# Mutating a minibinder against a bacterial core-binding domain protein

The target was a bacterial core-binding (CB) domain-containing protein, possibly one domain of a longer chain. Its binding site spanned helices and loops, with a hydrophobic patch bordered by polar and charged residues.

Target sequence: MMPKEKKIADRLREAIRLRGYSIRTEKAYLHWYERFVRFHKLRHPATMGTPEVEAFLTHLATNEQVSASTQNQAFSALLFLYQEVLGIPLGDFARPPR

Starting minibinder, 81 residues: SSPITPEERRMRDRRLKLVKSMIKEHRRKLKSLRRRGKDAKADRLAKKLKEFEEAYEAAKRDPRAGLPSLFRALVAVGPVD

All structures and binding effects described here were predicted by computation, and none was measured.

At the start, binder L18 and M22 in helix 1 and F71, L74 and V75 in helix 3 covered the patch around target F75 and L79. Binder R14 and R15 formed salt bridges with target E54, while binder S21, E25 and D81 supplied hydrogen bonds. Each round mutated the working design, the highest-ranked sequence up to that point.

## Round 1

R to S at position 15, F to A at position 71 and G to I at position 78 were together predicted to impair binding severely. The binder adopted a different pose. Its F71 had touched target F75, L79, L90 and G91, whereas the small alanine reached only F75. Binder S15 hydrogen-bonded to target S76, but the salt bridge was gone, and binder I78 found no stable partner. No single mutation could be blamed.

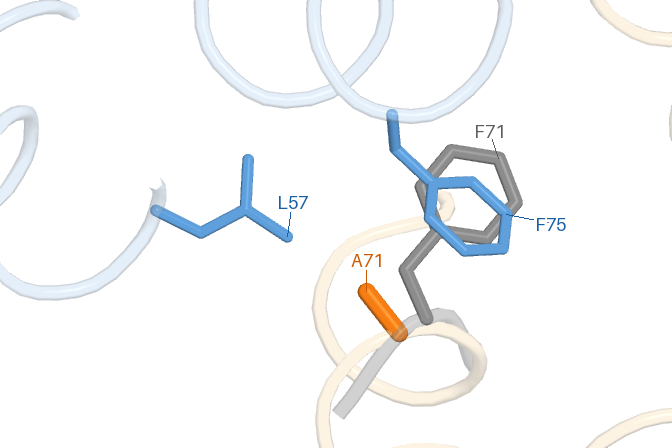
F to A at position 71 near target L57 and F75, with the old binder laid onto the new pose (old side chain gray, new orange, target blue). Throughout, dashed lines are the polar contacts of just the one model drawn; a bond that most other predictions lack is treated as absent in the text.

## Round 2

With I to L at position 4 and F to Y at position 71, the variant ranked higher and became the working design. Binder L4, in a loop, grazed target F93, where isoleucine had made no lasting contact. Tyrosine added a hydroxyl and kept the old ring's partners. Neither change clearly explained the gain.

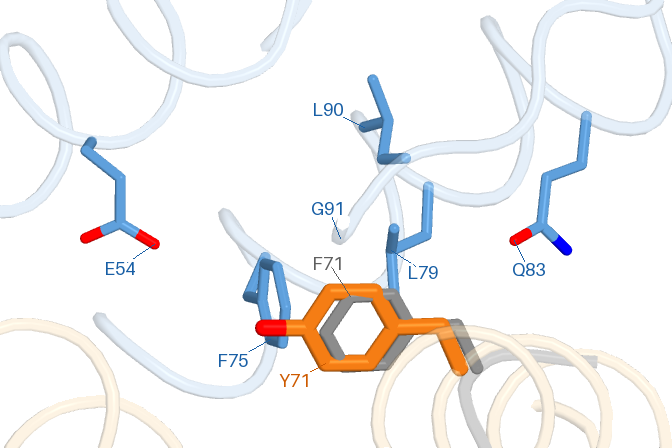
F to Y at position 71, among target F75, L79, L90 and G91.

## Round 3

L to F at position 18 and R to N at position 72 ranked far lower. The larger binder F18 exchanged target N72 for L57, and the new asparagine hydrogen-bonded to target Q83. Helix 3 lost contacts with target S76 and F80, suggesting that the disturbance spread through the patch.

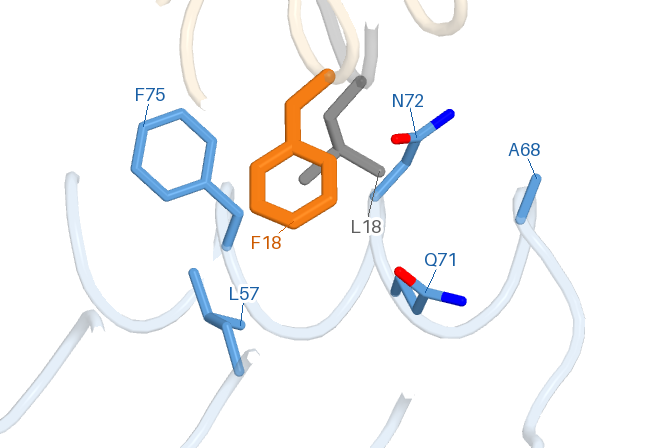
L to F at position 18, beside target L57, Q71, N72 and F75.

## Round 4

On its own, L to Y at position 18 was predicted to impair binding. Leucine had rested against target Q71, N72 and F75, but tyrosine retained only F75, and binder L74 lost target S76. A long, flat side chain apparently fitted here less well than a compact, branched one.

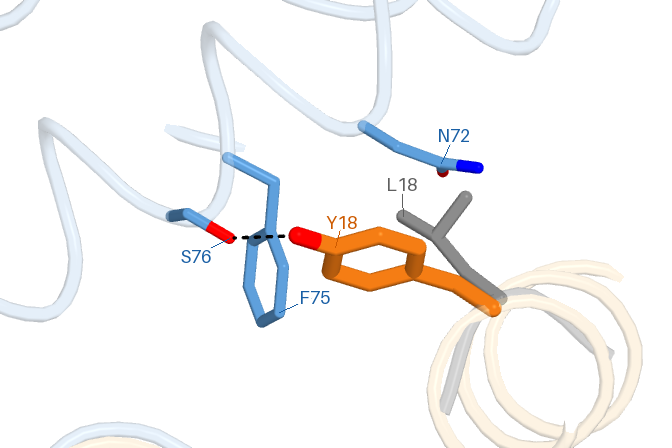
L to Y at position 18 near target N72, F75 and S76, with the old binder laid onto the new pose.

## Round 5

Combining E to W at position 8, M to N at position 11 and V to F at position 75 gave a much lower rank. Binder positions 8 and 11 both lost target F93, with tryptophan meeting D92 and A94 instead. The new phenylalanine added target Q83 and a backbone hydrogen bond to target Y21. Packing lost elsewhere, at binder L18, L67 and L74, may have helped outweigh those additions.

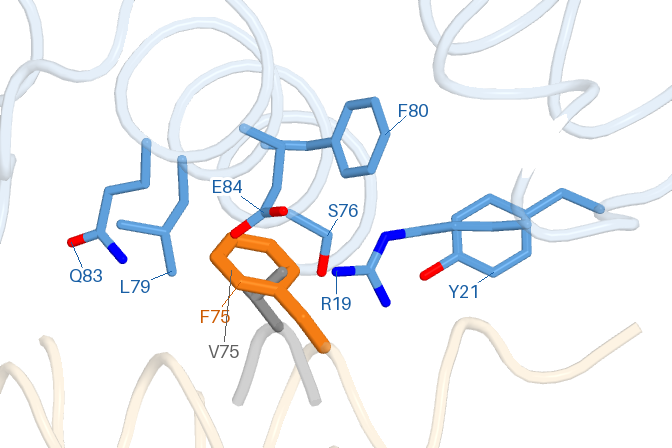
V to F at position 75, with target Y21, L79, F80, Q83 and E84.

## Round 6

R to V at position 64 ranked lower. This helix 3 arginine had brushed target F93 and A94, while the shorter valine made no consistent contact. Binder E8 gained a salt bridge to target R95, so the contacts gave no clear reason for the decline.

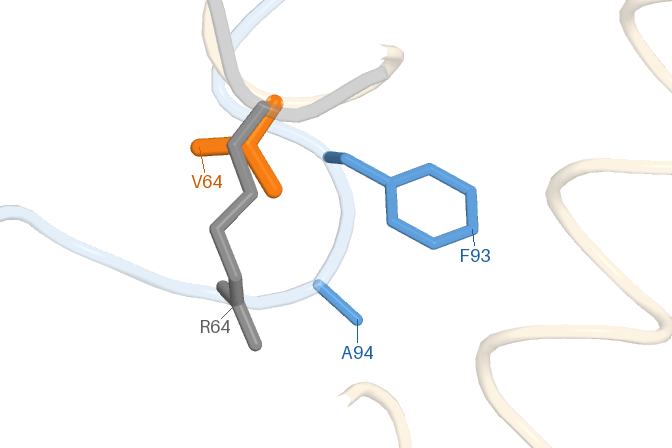
R to V at position 64, near target F93 and A94.

## Round 7

R to W at position 12, Y to Q at position 71 and P to Y at position 79 were predicted to impair binding greatly. The variant could not be placed reliably on the target. Removing the ring that covered target F75 and L79 was one plausible cause, as was replacing the proline against target Y21 and T25.

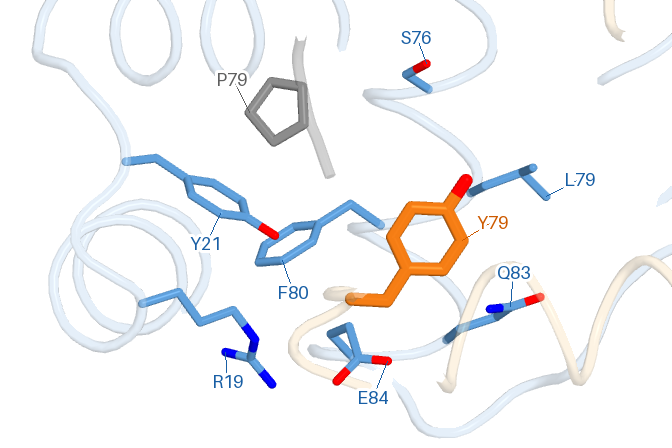
P to Y at position 79 near target R19, Y21 and F80, with the variant laid onto the earlier pose.

## Round 8

R to K at position 14 left the rank essentially unchanged. Lysine kept the positive charge but lost the salt bridge to target E54 and only skimmed target T58. That bridge therefore seemed dispensable.

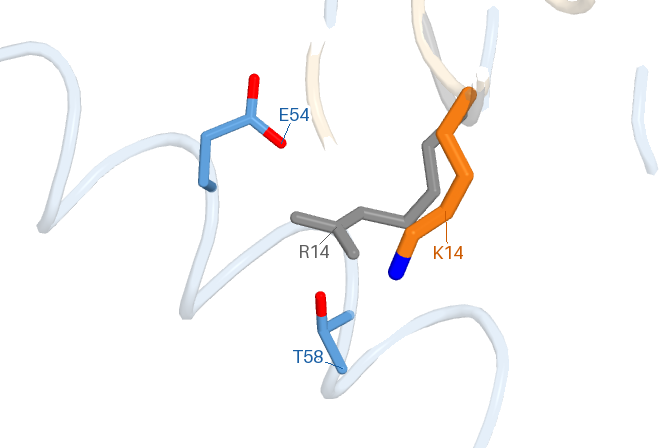
R to K at position 14, with target E54 and T58.

## Round 9

E to I at position 8, paired with L to F at position 18, ranked lower. Isoleucine preserved the contact with target F93, although binder M11 lost its own. Binder F18 gave up target Q71 and N72 and kept F75, echoing the tyrosine of round 4 and again suggesting a poor fit for rings.

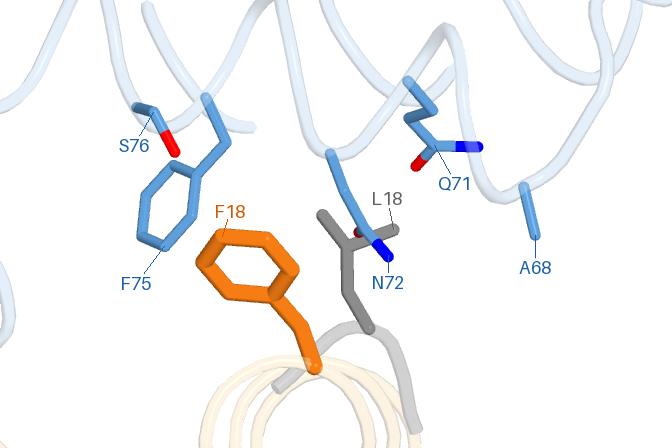
L to F at position 18, near target Q71, N72 and F75.

## Round 10

L to A at position 74 was predicted to improve binding and was carried forward. Leucine had lain against target F75, S76 and L79, whereas alanine scarcely reached L79. However, binder L4 gained target A94, and binder L67 formed a backbone-to-backbone hydrogen bond with target G91. Trimming the side chain may have let helix 3 settle against that target loop.

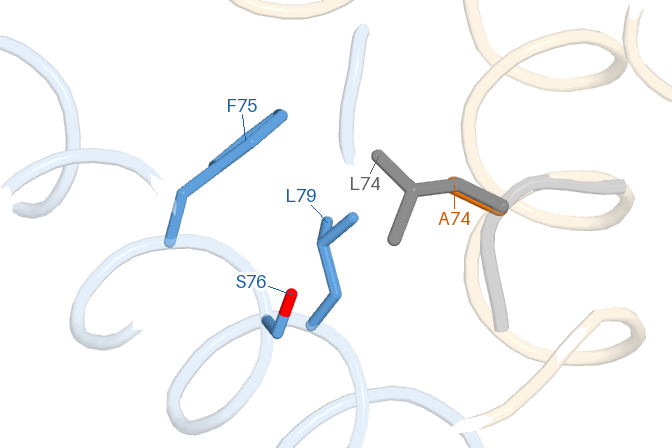
L to A at position 74, beside target F75, S76 and L79.

## Round 11

R to A at position 12, Y to F at position 71 and R to F at position 72 ranked higher, and all three entered the working design. Binder A12 still touched target F93. Binder F71 kept its packing and added a backbone hydrogen bond to target Q83. At position 72, arginine had only grazed Q83, but phenylalanine lay against both target Q83 and P89, a plausible surface for a flat ring. Binder R15 also gained a hydrogen bond to the target G91 backbone. The credit could not be divided among the mutations.

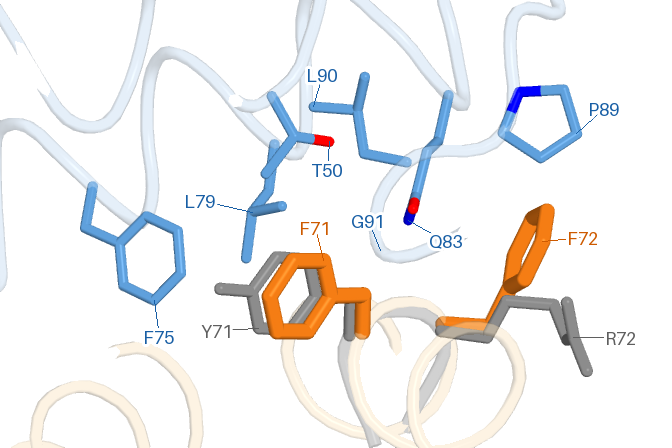
Y to F at position 71 and R to F at position 72, with target F75, L79, Q83 and P89.

## Round 12

M to R at position 11, A to R at position 12 and F to R at position 72 were predicted to impair binding. Binder positions 11 and 12 lost target F93, as did R64 and L67, and binder R72 lost target P89. Together, the charged side chains appeared ill suited to these nonpolar partners.

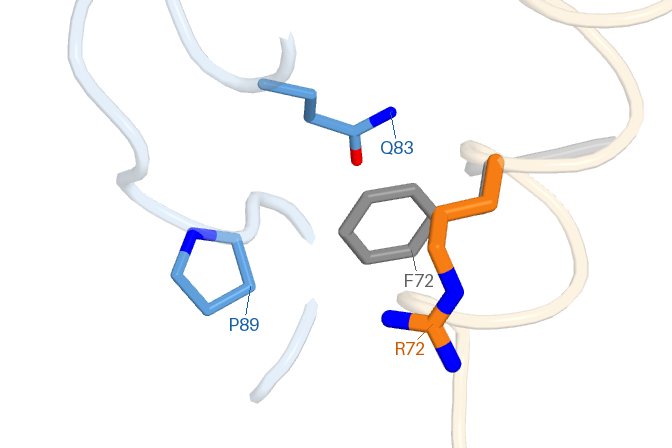
F to R at position 72, near target Q83 and P89.

## Round 13

R to K at position 15 ranked far lower. Arginine had touched target T50 and F93, paired with E54 and hydrogen-bonded to the G91 backbone. With lysine, no dependable pose emerged, so positive charge alone seemed insufficient here.

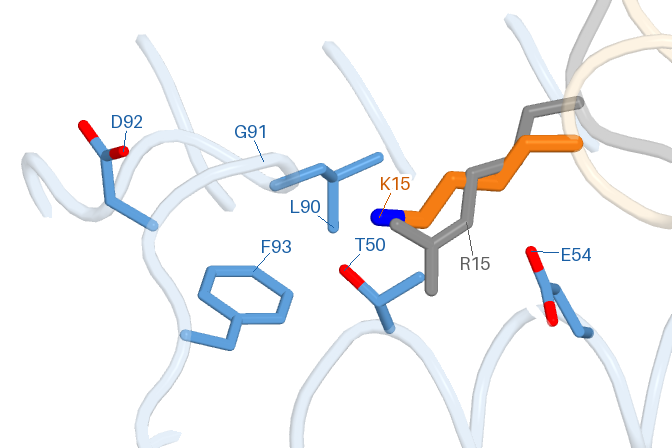
R to K at position 15, with target T50, E54, G91 and F93.

## Round 14

The variant with R to W at position 64, F to H at position 71 and P to A at position 79 ranked much lower. Its placement was too uncertain to assign contacts. A more polar ring facing target F75 and L79 may have contributed, but the other mutations also replaced residues that had packed against the target.

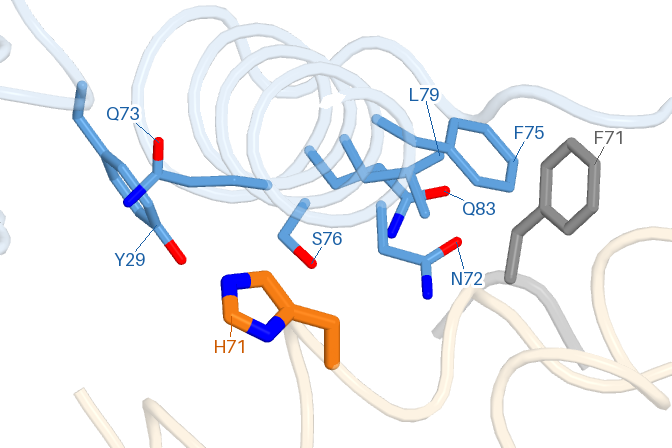
F to H at position 71 near target F75, L79 and Q83, with the variant laid onto the earlier pose.

## Round 15

A to E at position 12 was predicted to impair binding sharply. Alanine had sat against target F93, and the glutamate variant had no trustworthy pose. Because earlier working designs had accommodated arginine here, negative charge was a likelier cause than size.

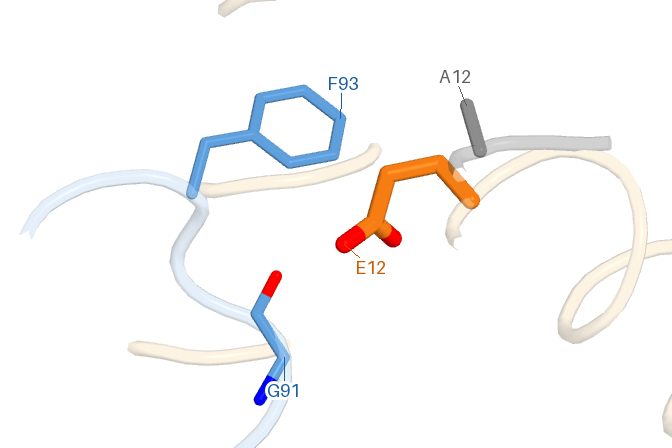
A to E at position 12 near target G91 and F93, with the variant laid onto the earlier pose.

## Round 16

R to L at position 15 ranked about level with the working design and was not kept. Leucine gave up the salt bridge and hydrogen bond but packed against target E54 and F75, while binder M11 gained target T50, P51 and E54. Nonpolar packing apparently compensated in a way that lysine could not.

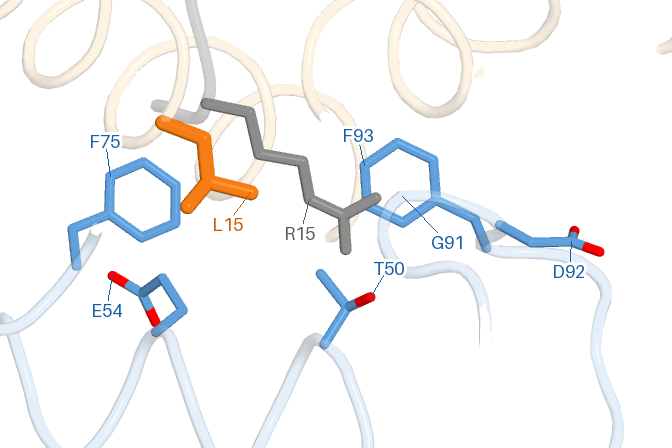
R to L at position 15, with target E54, F75 and F93.

## What the predictions favored

The best design overall came from round 11 and ranked far higher than the start. It carried I to L at position 4, R to A at position 12, R to F at position 72 and L to A at position 74, with position 71 back at phenylalanine.

Final sequence: SSPLTPEERRMADRRLKLVKSMIKEHRRKLKSLRRRGKDAKADRLAKKLKEFEEAYEAAKRDPRAGLPSLFFAAVAVGPVD

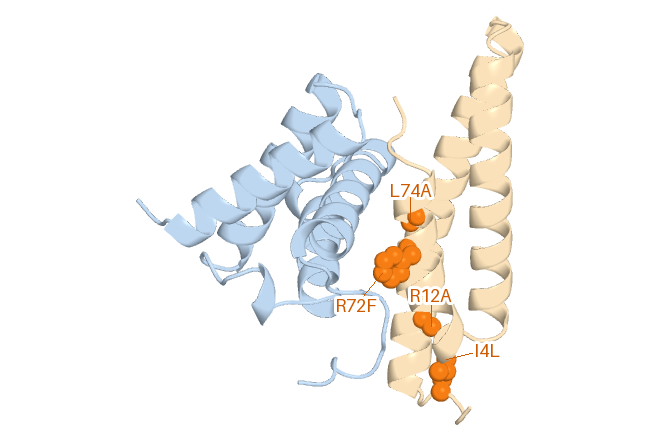
The final complex, with the target pale blue, the binder pale orange and side chains that differ from the start as orange spheres.

The predictions favored a hydrophobic center over target F75 and L79, with leucine at binder position 18, phenylalanine or tyrosine at 71 and a small alanine at 74, alongside M22 and V75. Binder F72 extended this surface to target P89, while binder L4, M11, A12, R64 and L67 gathered around target F93. Position 15 accepted arginine or leucine, and position 14 arginine or lysine. Binder S21, E25 and D81 kept their hydrogen bonds, although their importance went untested.

Single mutations argued against glutamate at binder position 12, lysine at 15, tyrosine at 18 and valine at 64. Less conclusively, because they appeared only in combinations, the predictions also disfavored phenylalanine at 18, polar replacements at 11, and alanine, glutamine or histidine at 71.